Client: The target is the transcription termination/antitermination protein NusG from Coriobacteriia: MWYVAQVQAGRESSTLEMCRRLVPPSVMEDCFMPEYEVMWKIRGEWRLVKRLLFPGYLFFVADDPEALHRELSKVPLPIRLLGNEENSFFPLTGKERDWFLSFMDGSHTVRMSEGVITGDKITVTRGPLMGFEGDIRKIDRHKRRAYLDVSLFGRTVPASVGLEIVRKSA

The starting design is a 73-residue minibinder: NQKALEIKIARFAHSIVVFLIQRAPGMGPEEKARIRAEGMAALRDEFPDATPAEKKLVDEVGYELADEVLAAQ

Predicted complex (target, then binder):
């Protein structure tokens, strides 16, 4: 099952590395930080780079959330496993997890998608957004971004990913 | 090498500023100024061993990214 923890923003990579070092493999099958490809203008130059999809959060693959919580409490960095206030930790739903598994590659990265616009309709022709056109709320063609709403723990969370429109016609 | 550092700075700045925006009570000019200042302070803390030239680059890229993200709000 997939669990999510809040960590210090800006320190996701170092916290992830520490978790991989200190948490036993018997407790944690995997941990990662989802990323997406984006075109980014830095000092006047457009570059294809990766950004964190959810700044301040790490994802954990585990079977026993109580054991995970105990081992994470031993990590000398701020990590708060998400759940209700009554000491229950809950995973992403199977639907939410399966959506992420179809969306990310093997490195947990959402690659840049390509699409075409005909009239008012977007069709994704390549990449992870194929079949998810109905979830796209807004497109910024100049920045090559699609904005969508993602379900996390039954809540709607805004997200952006890379989308290049290679053709637009009436 | 400098190009790689610029990307790293931009990634850190984006994460910090987006997180601060998400937890802000509002997005008026005063709150944007607070997020900008707090975000840059946190960003500088991620580069404690920076040379003077690298510190200048952290500030230049950091403010560019913070201003871009805040302007979109």
């Amino acid at each position: 099952m997939w669990y999510v923890a809040q960590v210090q923003a800006g320190r996701e990579s170092s916290t992830l590395e520490m978790c991989r070092r200190l948490v036993p493999p018997s407790v944690m099958e995997d941990c990662f930080m989802p990323e997406y490809e984006v075109m980014w203008k830095i000092r006047g130059e457009w570059r294809l780079v990766k950004r964190l999809l959810f700044p301040g959060y790490l994802f954990f693959v585990a079977d026993d959330p109580e054991a995970l919580h105990r081992e994470l409490s031993k990590v000398p960095l701020p990590i708060r496993l998400l759940g209700n206030e009554e000491n229950s930790f809950f995973p992403l739903t199977g639907k939410e997890r399966d959506w992420f598994l179809s969306f990310m590659d093997g490195s947990h990265t959402v690659r840049m998608s390509e699409g075409v616009i005909t009239g008012d309709k977007i069709t994704v022709t390549r990449g992870p957004l194929m079949g998810f056109e109905g979830d796209i709320r807004k497109i910024d063609r100049h920045k090559r971004r699609a904005y969508l709403d993602v379900s996390l723990f039954g809540r709607t969370v805004p997200a952006s990913v890379g989308l290049e429109i290679v053709r637009k016609s009436a | 090498n400098q190009k790689a550092l610029e990307i790293k700075i931009a990634r850190f700045a984006h994460s910090i500023v987006v997180f601060l925006i998400q937890r802000a009570p509002g997005m008026g000019p005063e709150e944007k100024a607070r997020i900008r200042a707090e975000g840059m302070a946190a960003l500088r803390d991620e580069f404690p061993d920076a040379t003077p030239a690298e510190k200048k680059l952290v500030d230049e890229v950091g403010y560019e990214l913070a201003d871009e993200v805040l302007a979109a709000q």

How does it sit?

Consultant: Helix 1 runs across the target's strands and loops, with Ala10 and His14 against target Trp40, and Ile16, Val18 and Phe19 around target Gly10 and Pro55. Helix 2 reaches target Arg11, and helix 3 flanks target Trp40 and Arg43. Binder glutamates pair with the site's arginines. These structures are computed rather than measured, as is every verdict on whether a swap strengthens, weakens or maintains binding.

Client: The opening round tries L57M in helix 3. What happens?

Consultant: It ranks far worse than the start. Binder Leu57 rests against target Arg43, whereas the methionine variant has no reliable predicted placement. Branched leucine may fit there better than a flexible chain.

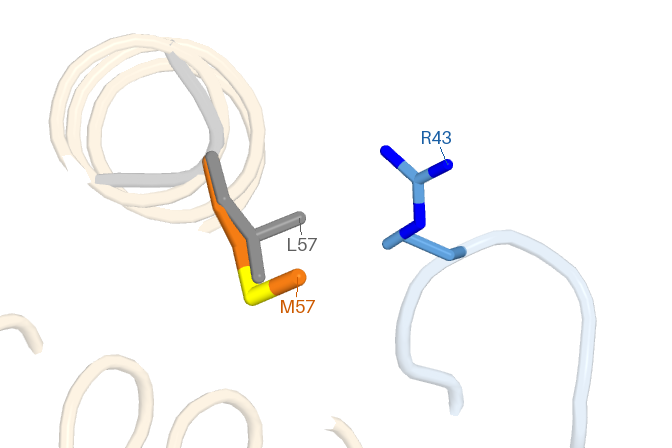
L57M laid onto the earlier pose near target Arg43, with the old side chain gray, the new one orange and the target's residues blue. Dashes in these pictures mark polar contacts in a single prediction; the text goes by what most predictions agree on, which may be fewer bonds.

Client: What about S15I, I16M and F19Q together in helix 1?

Consultant: That ranks far lower. Originally, binder Ser15 skims a patch including target Pro55, Ile16 meets target Gly10, and Phe19 covers target Gln6, Ala9 and Gly56. The variant cannot be placed confidently. Crowding or the missing ring could be responsible, but the swaps aren't separated.

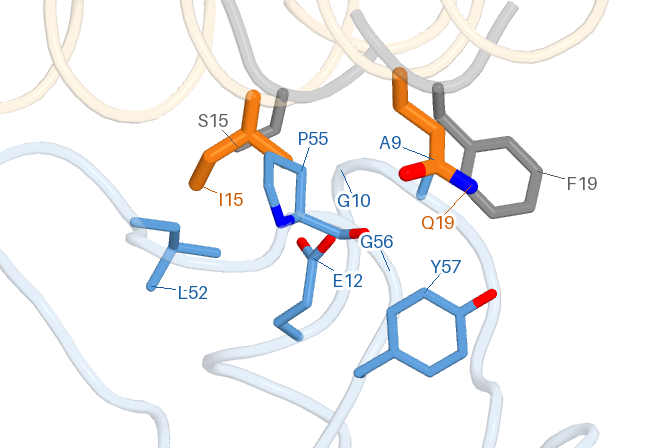
F19Q and S15I near target Ala9, Gly10, Pro55 and Gly56.

Client: And F12T, in the same helix?

Consultant: It ranks far higher and becomes the working design. Binder Phe12 only grazed target Gly10, while threonine settles against it. Glycine leaves its backbone exposed, and a compact neighbor probably fits that surface more easily than a bulky ring.

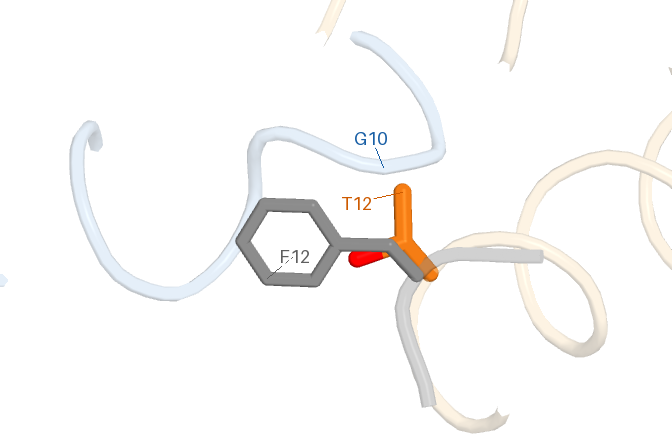
F12T beside target Gly10.

Client: How does E6M in helix 1 fare with E64F and E68R in helix 3?

Consultant: The trio ranks far worse. Binder Glu6 formed salt bridges with target Arg43 and Arg47, Glu64 hydrogen-bonded to target Arg43's backbone, and Glu68 engaged target Trp40 and Arg51. No dependable pose remains. Removing acids and adding a positive charge plausibly suits this arginine-rich face poorly.

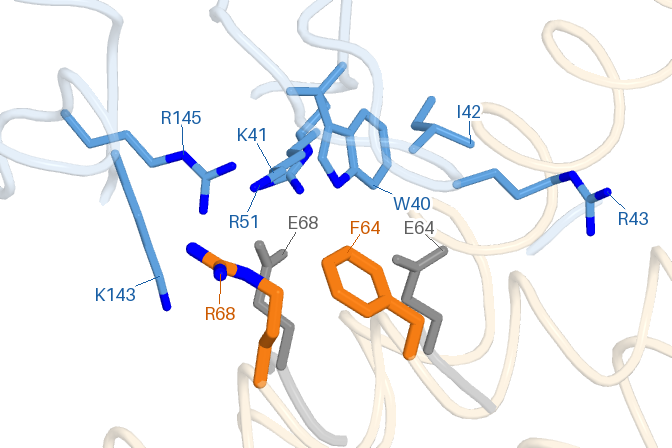
E68R and E64F laid onto the earlier pose near target Trp40, Arg43 and Arg51.

Client: Suppose the only swap is E6D?

Consultant: It ranks far lower despite keeping the charge. Aspartate still pairs with target Arg43 but, being a carbon shorter, misses target Arg47. Binder Lys3 and Glu60 also lose their salt bridges, and Thr12 its contact with target Gly10. Reach appears to matter here.

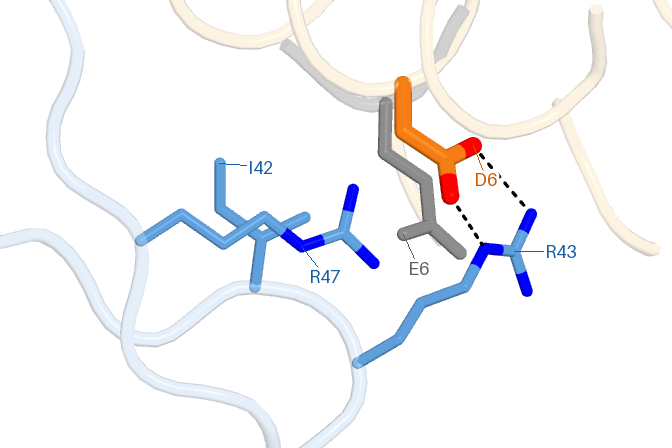
E6D with target Ile42, Arg43 and Arg47.

Client: What does L65V do in helix 3?

Consultant: This one ranks better and joins F12T in the working design. Valine leans on target Trp40 as leucine did, and binder Ser15 now rests against target Pro55. The smaller hydrophobic group may let the binder seat more snugly.

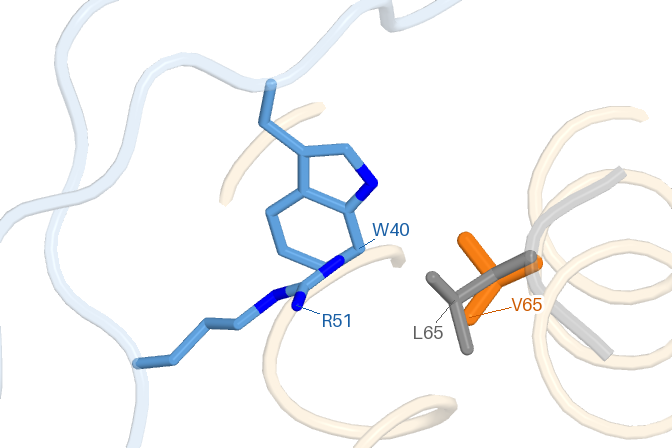
L65V beside target Trp40 and Arg51.

Client: And E68M, a turn further along?

Consultant: The design ranks far worse. Binder Glu68 had a hydrogen bond to target Trp40 and a salt bridge to target Arg51. Methionine lies against the tryptophan but replaces neither polar interaction, which likely explains the drop. Binder Ser15 also loses its hold on target Pro55.

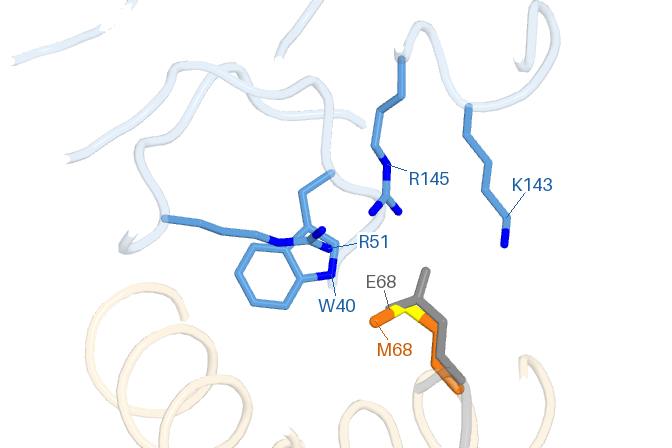
E68M among target Trp40, Arg51, Lys143 and Arg145.

Client: How about R23M, toward the end of helix 1?

Consultant: It ranks about the same, so the working design keeps arginine. Binder Arg23 hydrogen-bonds to target Gln6 and Tyr57, while methionine merely brushes the tyrosine. Those bonds seem to add little, perhaps because water can substitute for them.

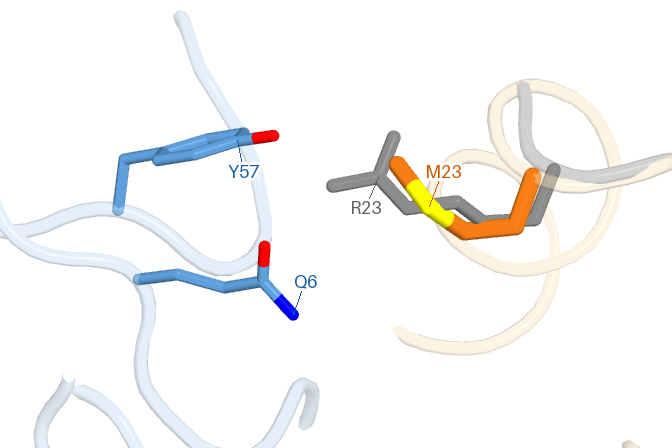
R23M near target Gln6 and Tyr57.

Client: What comes of S15L, midway along that helix?

Consultant: A far lower rank. Binder Ser15 sits against target Pro55, and leucine additionally presses on target Gly10, Glu12 and Leu52. Extra contact alone doesn't explain the fall. The space may be too tight, or leucine may shield the target's glutamate from water.

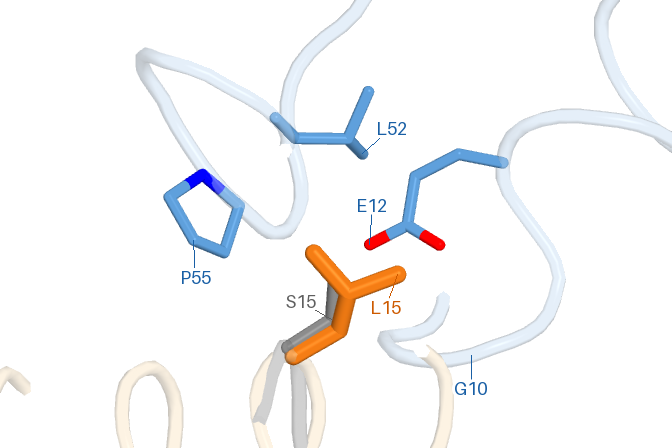
S15L among target Gly10, Glu12, Leu52 and Pro55.

Client: Back at binder position 23, what about R23F?

Consultant: The ranking is essentially unchanged, and the swap isn't kept. The ring only skirts target Gln6 and Tyr57, giving up arginine's hydrogen bonds, while binder Phe19 gains contact with that tyrosine. As with methionine, the position looks tolerant.

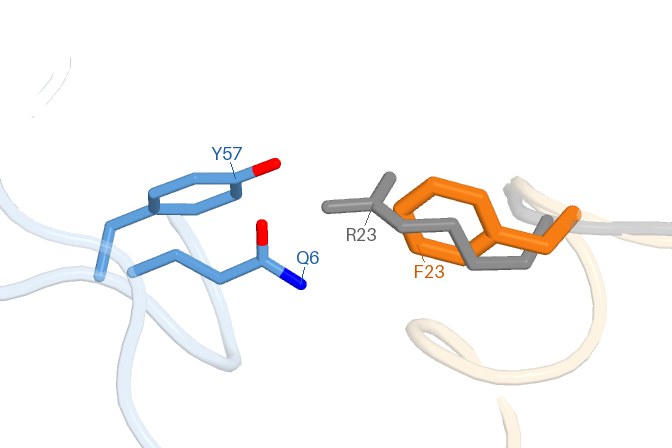
R23F near target Gln6 and Tyr57.

Client: And E46R in helix 2, combined with V61A and E68V in helix 3?

Consultant: Together they rank far worse, with no trustworthy arrangement of the complex. Binder Glu46 had paired with target Arg11, Val61 touched target Arg43, and Glu68 bonded to target Trp40 and Arg51. Charge repulsion could contribute, though E68M suggests that losing Glu68 might suffice.

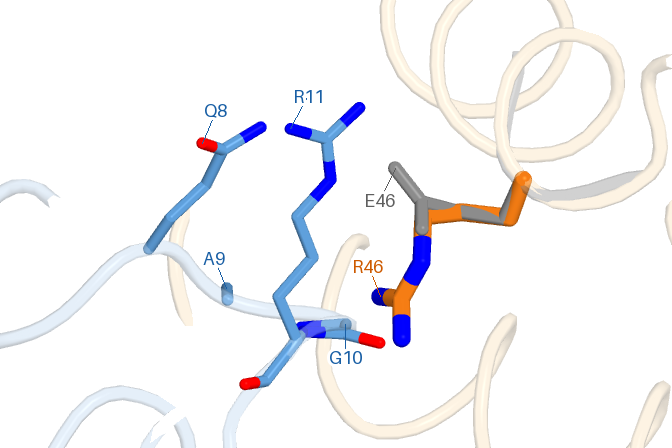
E46R laid onto the earlier pose near target Gln8, Ala9, Gly10 and Arg11.

Client: Where does E6G land?

Consultant: It ranks far below the working design, and its placement is uncertain. Glycine has no side chain to pair with target Arg43 and Arg47, and it tends to destabilize helices. Alongside E6D, this suggests the position needs glutamate's full length.

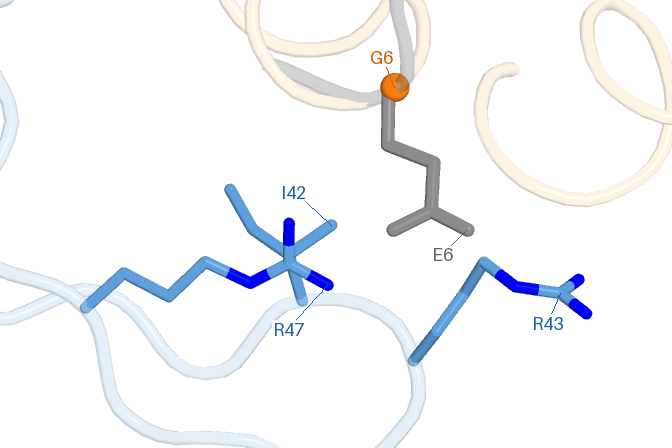
E6G laid onto the earlier pose near target Ile42, Arg43 and Arg47.

Client: What about A42Q and E46N in helix 2, plus A72E in helix 3?

Consultant: That round ranks higher, and all three swaps enter the working design. Neither alanine had a steady contact. Now binder Gln42 lightly touches target Ala9, and Glu72 forms salt bridges with target Lys143 and Arg145. Binder Asn46 stays against target Arg11 without the old salt bridge, while binder Asp45 gains a backbone hydrogen bond to that arginine. The new charge pairing is a plausible contributor, but no swap can be credited alone.

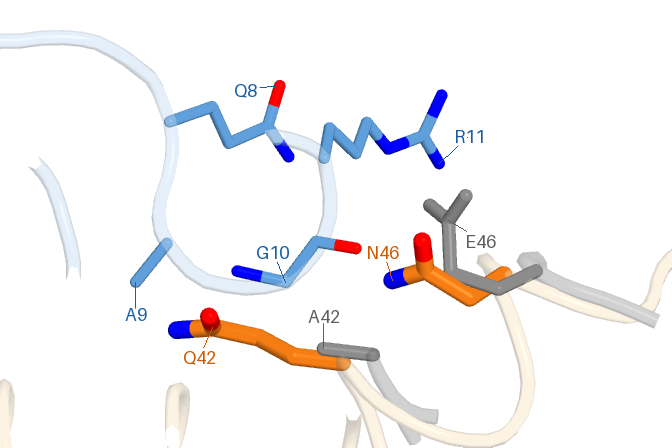
E46N and A42Q near target Ala9 and Arg11.

Client: How does R11Y do, in the binder's helix 1?

Consultant: It ranks about level and isn't carried forward. Binder Arg11 pairs with target Glu35 and hydrogen-bonds to target Lys50's backbone. Tyrosine hydrogen-bonds to that glutamate and lies along target Lys50, Arg51 and Leu52. Meanwhile, binder Ser15 trades target Pro55 for hydrogen bonds to target Glu12 and the Gly10 backbone. Gains and losses may cancel.

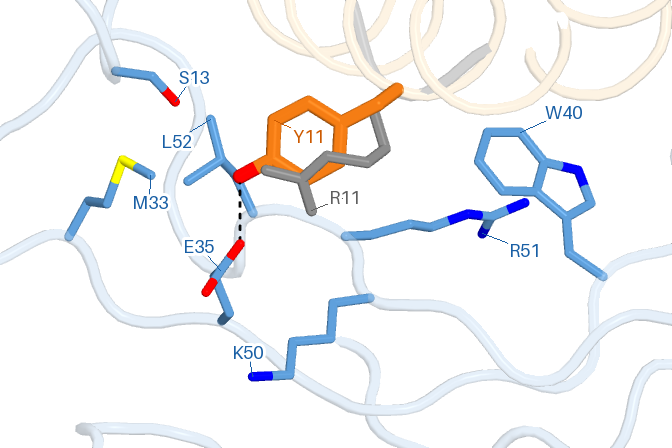
R11Y with target Glu35, Lys50, Arg51 and Leu52.

Client: And A10Y, F19Q and Q22F, all along that helix?

Consultant: The combination ranks worse. Binder Ala10 nestled against target Trp40 and Ile42; tyrosine keeps the former, reaches target Val49 and hydrogen-bonds to target Arg51. Binder Gln19 retains only target Ala9, and position 22, previously free, just grazes target Tyr57. Despite gains elsewhere, binder Lys3, Glu6 and Ile7 lose contacts with target Arg43 or Arg47. Added bulk may shift the helix, or the lost Phe19 ring may matter.

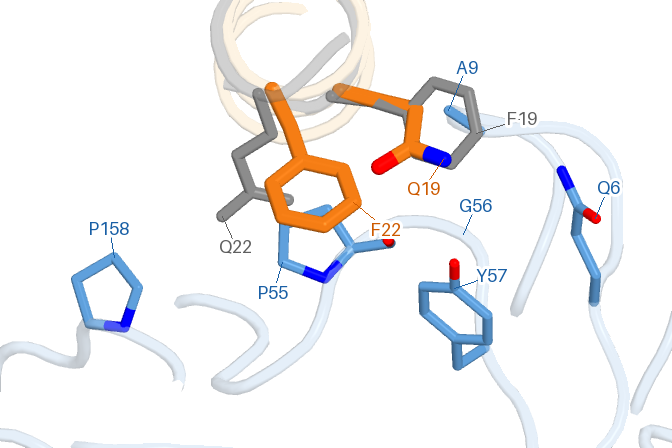
F19Q and Q22F near target Gln6, Ala9, Gly56 and Tyr57.

Client: What happens with I7Y, early in helix 1?

Consultant: Its rank is about the same, so isoleucine stays. Binder Ile7 touches target Arg47 and Val49. Tyrosine keeps the valine contact and hydrogen-bonds to target Lys50's backbone, while binder Lys3 takes up contact with target Arg47. It looks like an even exchange.

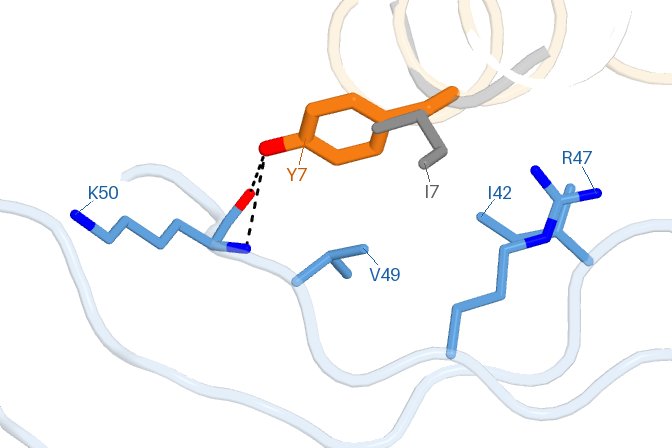
I7Y with target Arg47, Val49 and Lys50.

Client: Which design is best overall?

Consultant: The one carrying F12T, A42Q, E46N, L65V and A72E, which ranks far above the start and has a confidently predicted interface: NQKALEIKIARTAHSIVVFLIQRAPGMGPEEKARIRAEGMAQLRDNFPDATPAEKKLVDEVGYEVADEVLAEQ

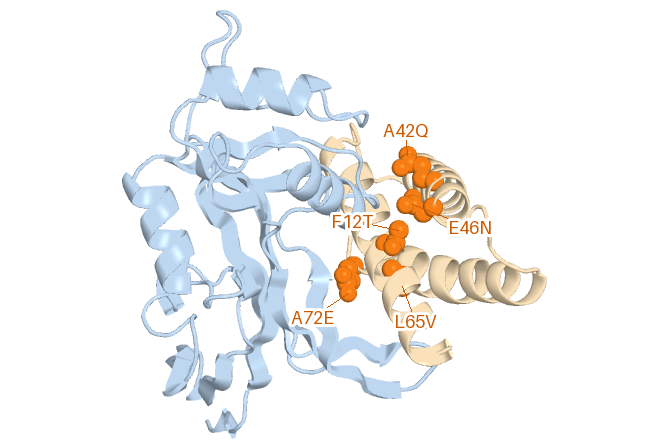
The whole final complex, with the target pale blue, the binder pale orange and side chains that differ from the start as orange spheres.

Client: So what does this target want from a binder?

Consultant: The predictions favor acids that reach its basic and hydrogen-bonding groups. The clearest cases are binder Glu6, spanning target Arg43 and Arg47, and Glu68, which hydrogen-bonds to target Trp40, although its earlier bridge to target Arg51 is absent from the best design. Binder Glu72, facing target Lys143 and Arg145, fits the pattern but was never tested alone.

They also favor compact side chains where the surfaces meet closely: Thr12 at target Gly10, Ser15 at target Pro55 and Val65 at target Trp40. Leucine is preferred over methionine at binder position 57, beside target Arg43. Small Ala10 and aromatic Phe19 on the binder look worth keeping, though that evidence comes from combined swaps. Binder positions 7, 11 and 23 tolerate the alternatives tried.

For stronger predicted binding, avoid shortening the binder's Glu6, making its Glu68 hydrophobic, or putting bulky side chains at its positions 12 and 15.